The target was the FAD assembly factor SdhE from Sphingobium.

Target sequence: MDQDQRLKRLEFRAWHRGTREADYLMGGFFDAHAPRWGEAEIAWFERLLEEDDVDIMAWAMDMQPVPQAFDGPLMQAMQVLDYVPLPGSPESRKH

Starting nanobody, numbered sequentially like the target: QVQLQESGGGLVQPGGSLRLSCAASGSTSSIIAMGWYRQAPGKQRELVAAILRKGGTDYADSVKGRFTISRDNAKNTVYLQMNSLKPEDTAVYYCTAFSLLGLAEYWGQGTQVTVSS

All structures and effects on binding described here came from computation rather than measurement.

## Candidate 1: Leu103Met

Leu103Met, in the binder's CDR3, was predicted to leave binding about the same. Leucine had rested against the target's helical Arg20, Glu21 and Tyr24. Methionine gave up Arg20, while binder Leu100 gained contact with target Glu21. A flexible hydrophobic chain apparently served as well as leucine, and the starting design remained the reference.

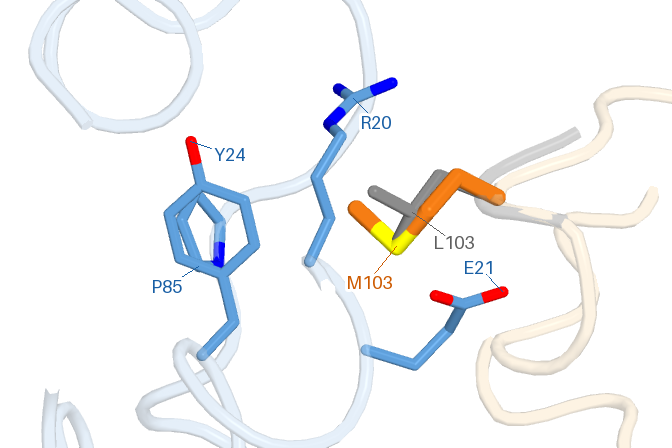
Leu103Met beside target Arg20, Glu21, Tyr24 and Pro85, with the old side chain gray, the new one orange and target residues blue. Here and below, any dashes link polar atoms that lie close in one sampled model; the text follows the consensus of the predictions, so the two can differ.

## Candidate 2: Ser30Gly + Arg53Ile

Ser30Gly + Arg53Ile had little effect on predicted binding and was not retained. In CDR1, serine and glycine alike only grazed target Met61. In CDR2, Arg53 had hydrogen-bonded to the target's Met61 backbone and touched Met61 and Leu81, whereas isoleucine made no lasting contact. Binder Leu100 again reached target Glu21. The arginine's contacts thus seemed dispensable.

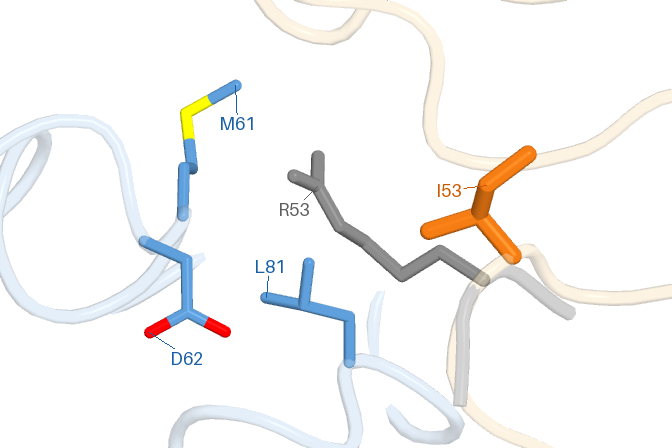
Arg53Ile with target Met61, Asp62 and Leu81.

## Candidate 3: Leu100Met + Leu103Ile

Leu100Met + Leu103Ile was predicted to impair binding and was discarded. Binder Leu100 had occupied a hydrophobic patch formed by target Leu25, Met57, Met61 and Val84. Both replacements were also hydrophobic, so shape may have mattered, but the variant could not be placed reliably on the target.

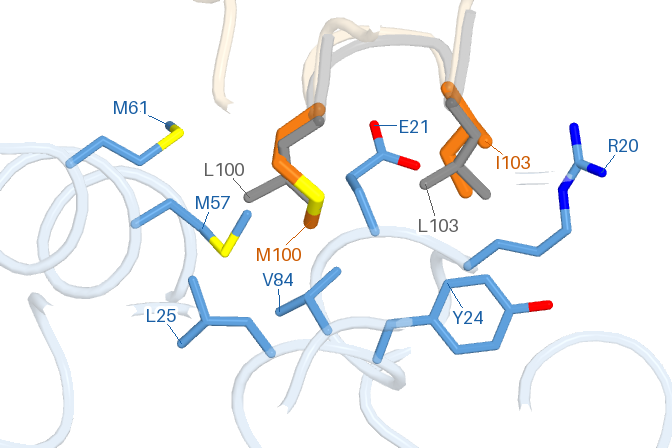
Leu100Met + Leu103Ile with target Arg20, Glu21, Tyr24, Leu25, Met57, Met61 and Val84.

## Candidate 4: Leu52Val + Phe98Leu

With Leu52Val + Phe98Leu, predicted binding was impaired, and the reference stood. Leu52 in CDR2 had contacted target Asp82, and Phe98 in CDR3 target Pro87, both loop residues. The smaller side chains may have fallen short, although no dependable model of the complex emerged to show this.

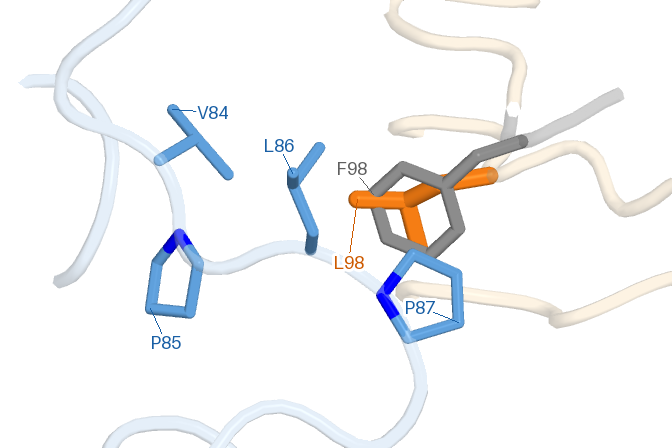
Phe98Leu beside target Val84, Pro85, Leu86 and Pro87.

## Candidate 5: Arg53Phe + Phe98Leu + Leu100Met

Arg53Phe + Phe98Leu + Leu100Met left predicted binding essentially unchanged and was not adopted. Binder Phe53 lost the arginine's contacts, Leu98 still met target Pro87, and Met100 exchanged target Met57 for Glu21. Binder Glu105 gained a hydrogen bond to the target's Gly88 backbone. Tolerance of Leu98 and Met100 here cast suspicion on their earlier partners, Leu52Val and Leu103Ile.

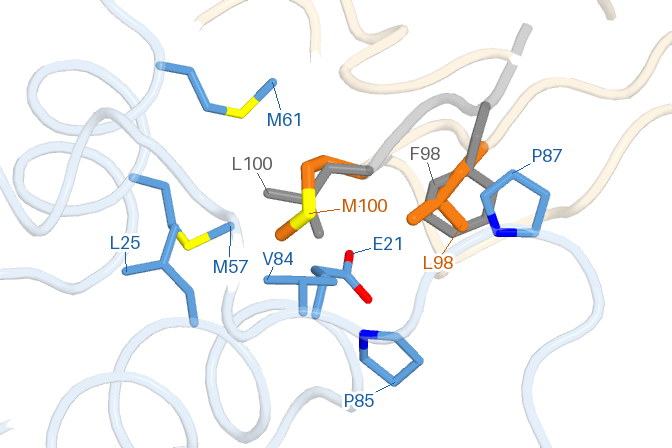
Leu100Met and Phe98Leu with target Glu21, Leu25, Met57, Met61, Val84, Pro85 and Pro87.

## Candidate 6: Gly56Pro + Phe98Tyr + Leu100Phe

Gly56Pro + Phe98Tyr + Leu100Phe was predicted to improve binding and became the reference. Binder Phe100 kept leucine's hydrophobic partners and extended to target Glu21. Tyr98 retained target Pro87, added Leu86 and hydrogen-bonded to the Pro85 backbone, plausibly through its new hydroxyl. In CDR2, Pro56 brushed target Val80, where glycine had made no stable contact, and Arg53 gained a hydrogen bond to the target's Ala60 backbone. Fuller packing probably helped, but no single change could be credited.

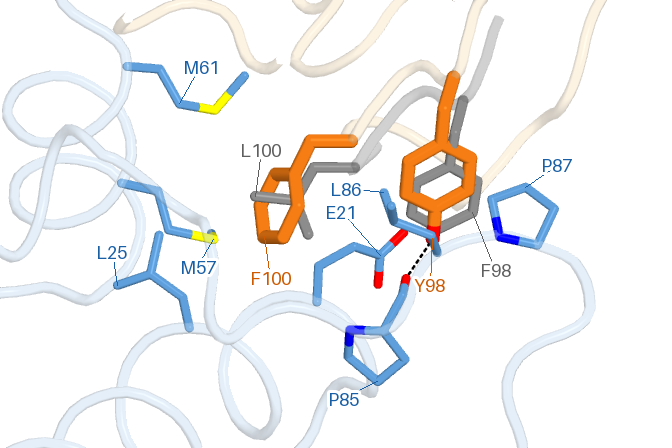
Leu100Phe and Phe98Tyr with target Glu21, Leu25, Met57, Met61, Pro85, Leu86 and Pro87.

## Candidate 7: Leu52Ile + Lys54Arg + Tyr98Pro

Leu52Ile + Lys54Arg + Tyr98Pro was predicted to impair binding severely and was dropped. Lys54 in CDR2 had formed a salt bridge with target Asp62 and lain against Gln79 and Val80. Arginine preserved its charge, but proline removed the ring and hydroxyl of binder Tyr98, and isoleucine moved the branch at position 52 toward the backbone. Without a trustworthy pose, these effects were inseparable.

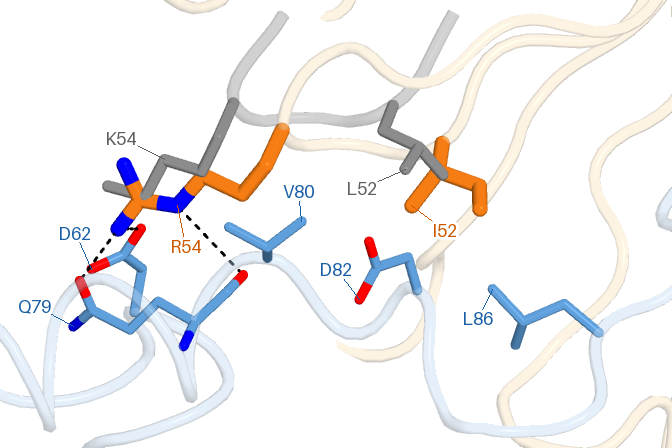
Lys54Arg and Leu52Ile with target Asp62, Gln79, Val80, Asp82 and Leu86.

## Candidate 8: Lys54Thr + Phe100Tyr + Glu105Trp

For Lys54Thr + Phe100Tyr + Glu105Trp, the prediction was a large impairment of binding, so the reference held. The pose was uncertain, and each change was a plausible cause. Threonine could not form the salt bridge to target Asp62, tyrosine brought a hydroxyl to the hydrophobic patch, and tryptophan added bulk where CDR3's Glu105 had met target Pro87.

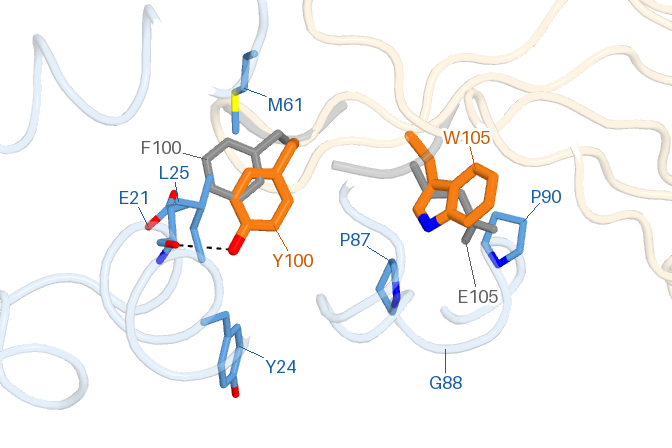
Phe100Tyr and Glu105Trp with target Glu21, Tyr24, Leu25, Met61, Pro87, Gly88 and Pro90.

## Candidate 9: Pro56Phe + Phe100Asn

Pro56Phe + Phe100Asn greatly impaired predicted binding and was set aside. No reliable complex was obtained. A small polar asparagine probably substituted poorly for a ring among the target's Leu25, Met57, Met61 and Val84, although replacing proline with a bulky residue near target Val80 could also have contributed.

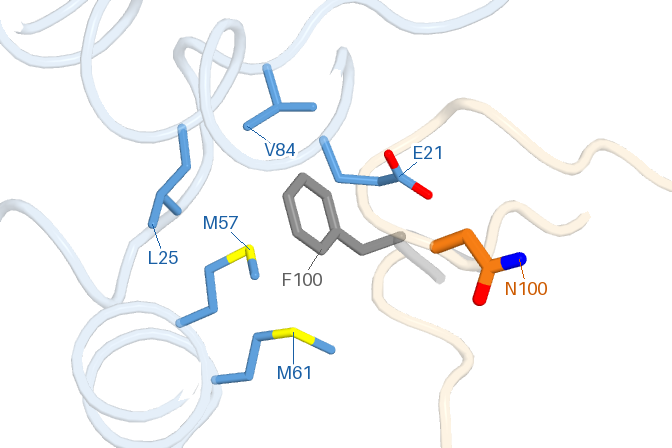
Phe100Asn with target Glu21, Leu25, Met57, Met61 and Val84.

## Candidate 10: Phe100Tyr + Leu101Phe + Leu103Ile

Phe100Tyr + Leu101Phe + Leu103Ile, all in CDR3, was predicted to impair binding and was not kept. Binder Leu101 had only skimmed target Glu21 and Met61, and the variant's contacts could not be established. Tyr100 and Ile103 had each appeared in an earlier impaired candidate, making them the likelier causes.

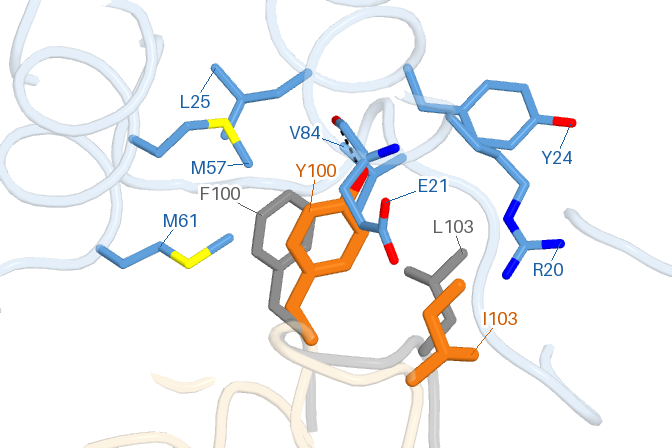
Phe100Tyr and Leu103Ile with target Arg20, Glu21, Tyr24, Leu25, Met57, Met61 and Val84.

## Candidate 11: Ser30Gly + Ser99Asn

Ser30Gly + Ser99Asn improved predicted binding, and both changes entered the reference. Their own contacts did not explain the gain: binder position 30 still grazed target Met61, and position 99 in CDR3 still lacked a consistent partner. However, binder Phe100 now reached target Tyr24, and Leu101 reached target Met63, suggesting that CDR3 had settled differently.

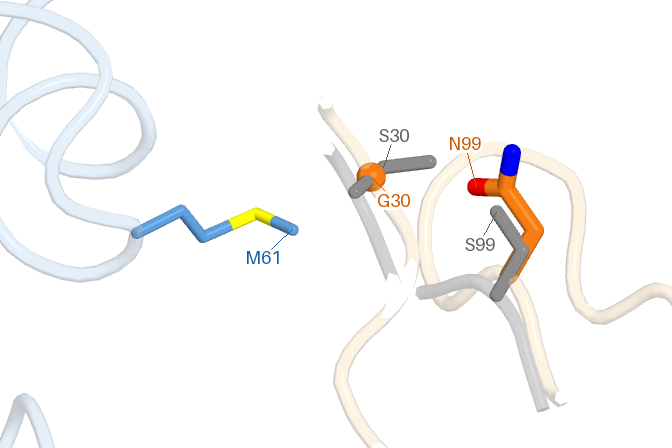
Ser30Gly + Ser99Asn, shown with target Met61.

## Candidate 12: Ala33Leu

Ala33Leu, in CDR1, was predicted to improve binding greatly and was carried forward. Alanine had touched target Leu86 in the starting design but no longer did so consistently in the reference. Leucine made that contact, and neighbouring binder Ile32 gained it too. The longer side chain probably filled space beside this hydrophobic loop residue.

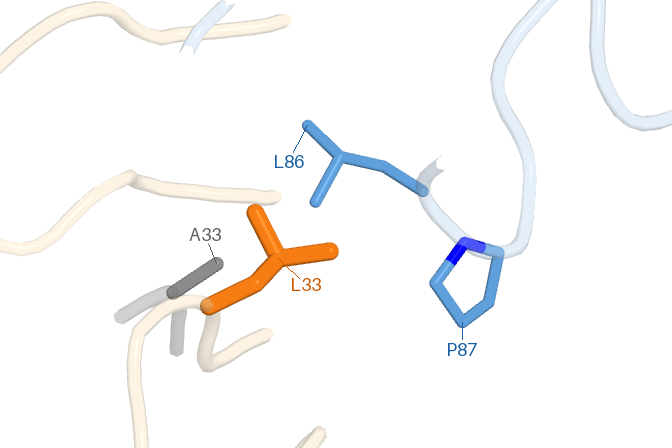
Ala33Leu beside target Leu86 and Pro87.

## Candidate 13: Ile32Pro + Asp58Asn

Ile32Pro + Asp58Asn was predicted to impair binding sharply and was discarded, with its pose unresolved. Binder Ile32 had lain against target Leu81 and Leu86, whereas Asp58 in CDR2 had no regular partner. Proline was therefore the likelier cause, since it could both reduce packing and distort CDR1.

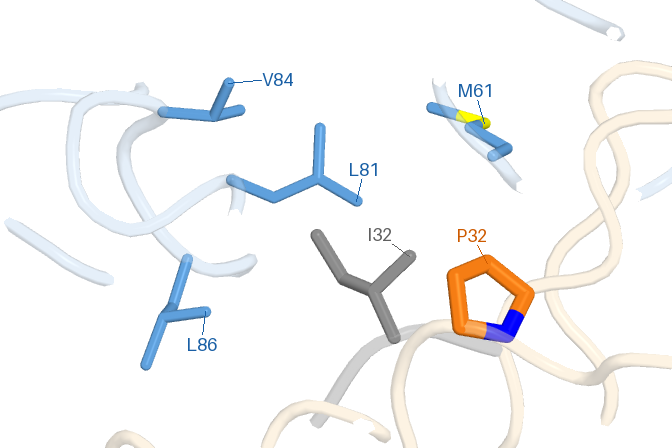
Ile32Pro with target Met61, Leu81, Val84 and Leu86.

## Candidate 14: Ser29Leu

Ser29Leu made no appreciable difference to predicted binding, and serine stayed. This CDR1 residue had only brushed target Met63, and leucine formed no persistent contact. Extra hydrophobic bulk apparently offered little at the interface's margin.

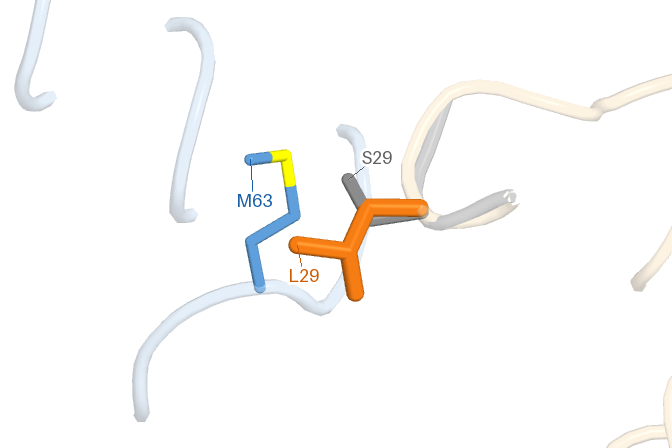
Ser29Leu near target Met63.

## Candidate 15: Ser29Asp + Leu52Val + Phe100Lys

Predicted binding was heavily impaired by Ser29Asp + Leu52Val + Phe100Lys, which was not adopted. Lysine would bring a charge into the target's hydrophobic patch, valine would shorten a residue now touching target Asp82 and Leu86, and aspartate would add charge near target Met63. The uncertain pose left their shares unknown.

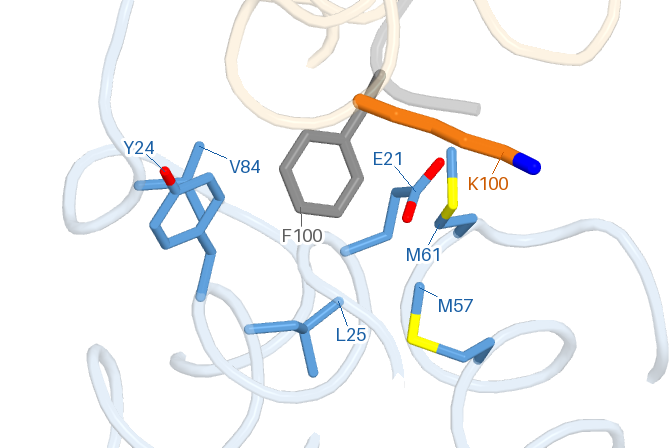
Phe100Lys, with the variant laid onto the earlier design's pose, among target Glu21, Tyr24, Leu25, Met57, Met61 and Val84.

## Candidate 16: Leu33Gln + Leu101Phe

Leu33Gln + Leu101Phe was predicted to bind much like the reference, which was retained. Binder Gln33 kept target Leu86 and added a hydrogen bond to the Pro87 backbone, while Phe101 preserved leucine's contacts with target Met61 and Met63. Binder Leu47 gained target Gly88, and Arg53 formed a salt bridge with target Asp62. Position 33 thus seemed to need reach more than strict hydrophobicity.

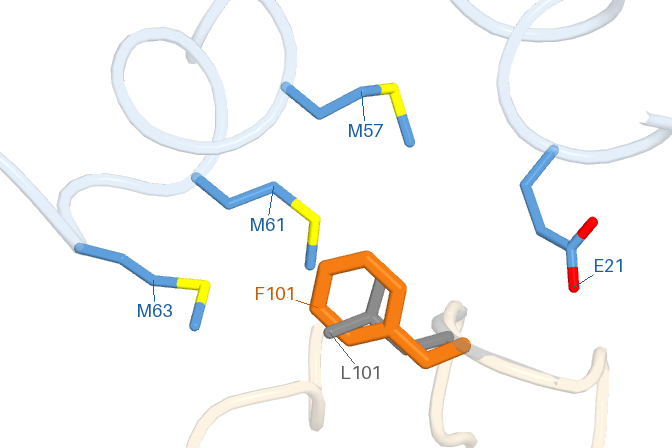
Leu101Phe with target Glu21, Met57, Met61 and Met63.

## Candidate 17: Leu52Tyr

On its own, Leu52Tyr was predicted to impair binding markedly, so leucine stayed. Tyrosine kept target Asp82 but exchanged Leu86 for Leu81, and binder Ile32 also lost Leu86. The larger ring apparently disrupted the packing around that target leucine.

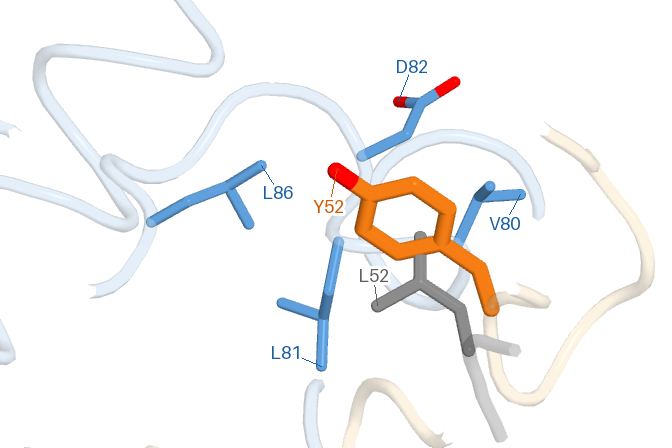
Leu52Tyr with target Val80, Leu81, Asp82 and Leu86.

## Candidate 18: Ile32Phe + Leu103Phe

Ile32Phe + Leu103Phe caused a large predicted impairment of binding and was dropped. Binder Phe32 kept target Leu81 but traded Leu86 for Val84, while Phe103 added target Pro85 to leucine's contacts. Elsewhere, binder Leu52, Phe100 and Leu101 lost target Leu86, Tyr24 and Met63, respectively. One or both rings may have pushed the surrounding interface out of place.

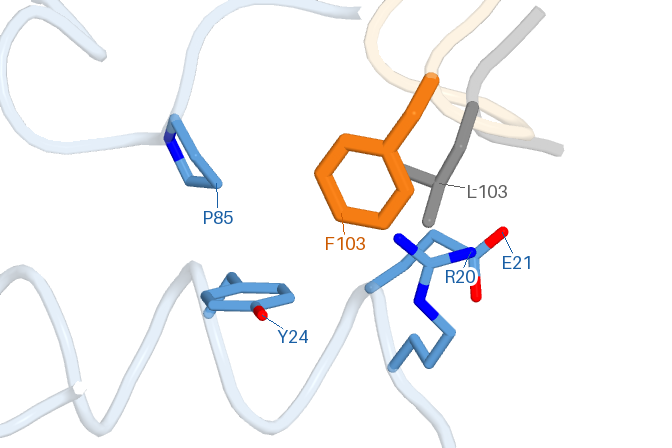
Leu103Phe with target Arg20, Glu21, Tyr24 and Pro85.

## Candidate 19: Ile32Val + Glu105Ile

Ile32Val + Glu105Ile was predicted to impair binding substantially and was not kept. The shorter valine held target Leu81 but lost Leu86, while isoleucine, like glutamate, touched target Pro87. Losing Leu86 fitted the earlier pattern, although removing the binder's charge at position 105 may also have mattered.

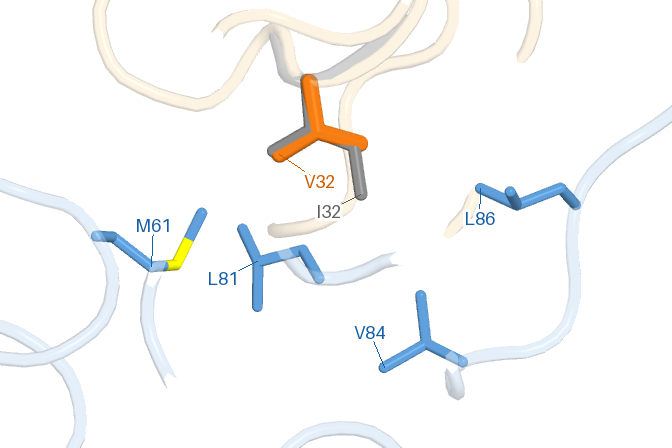
Ile32Val with target Met61, Leu81, Val84 and Leu86.

## The final design and the target's preferences

Candidate 12 was the best design overall, combining Ser30Gly + Ala33Leu + Gly56Pro + Phe98Tyr + Ser99Asn + Leu100Phe. Its interface was modelled with confidence, and it was predicted to bind far better than the starting nanobody.

Final sequence: QVQLQESGGGLVQPGGSLRLSCAASGSTSGIILMGWYRQAPGKQRELVAAILRKGPTDYADSVKGRFTISRDNAKNTVYLQMNSLKPEDTAVYYCTAYNFLGLAEYWGQGTQVTVSS

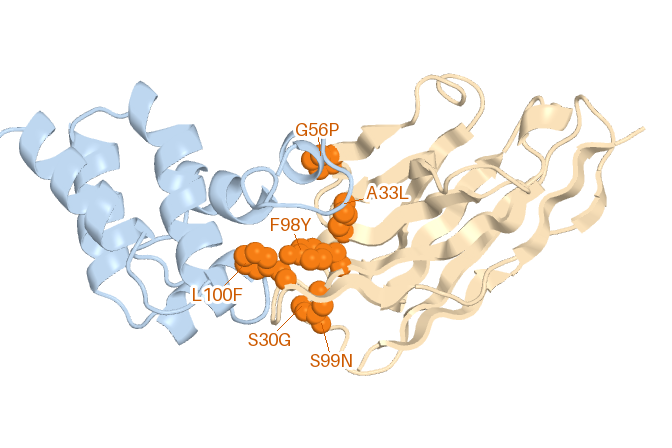
The final complex, with the target pale blue, the binder pale orange and side chains that differ from the start as orange spheres.

The predictions favored close packing around target Leu86, supplied by binder Ile32, Leu33, Leu52 and Tyr98. Position 33 benefited from a side chain longer than alanine, whereas every candidate that altered Ile32 or Leu52 fared worse. They also favored a hydrophobic residue at binder position 100, phenylalanine in the best design, against target Tyr24, Leu25, Met57, Met61 and Val84. Beside it, binder Gly102 hydrogen-bonded through its backbone to target Glu21, and position 103 accepted leucine or methionine. Binder Lys54 supplied a positive charge opposite target Asp62, while positions 29, 53 and 101 appeared more permissive.

The predictions argued against tyrosine at binder position 52 and, less conclusively because other changes accompanied them, against polar or charged groups at 100, isoleucine or phenylalanine at 103, and replacements of Ile32 or shortening of Leu52.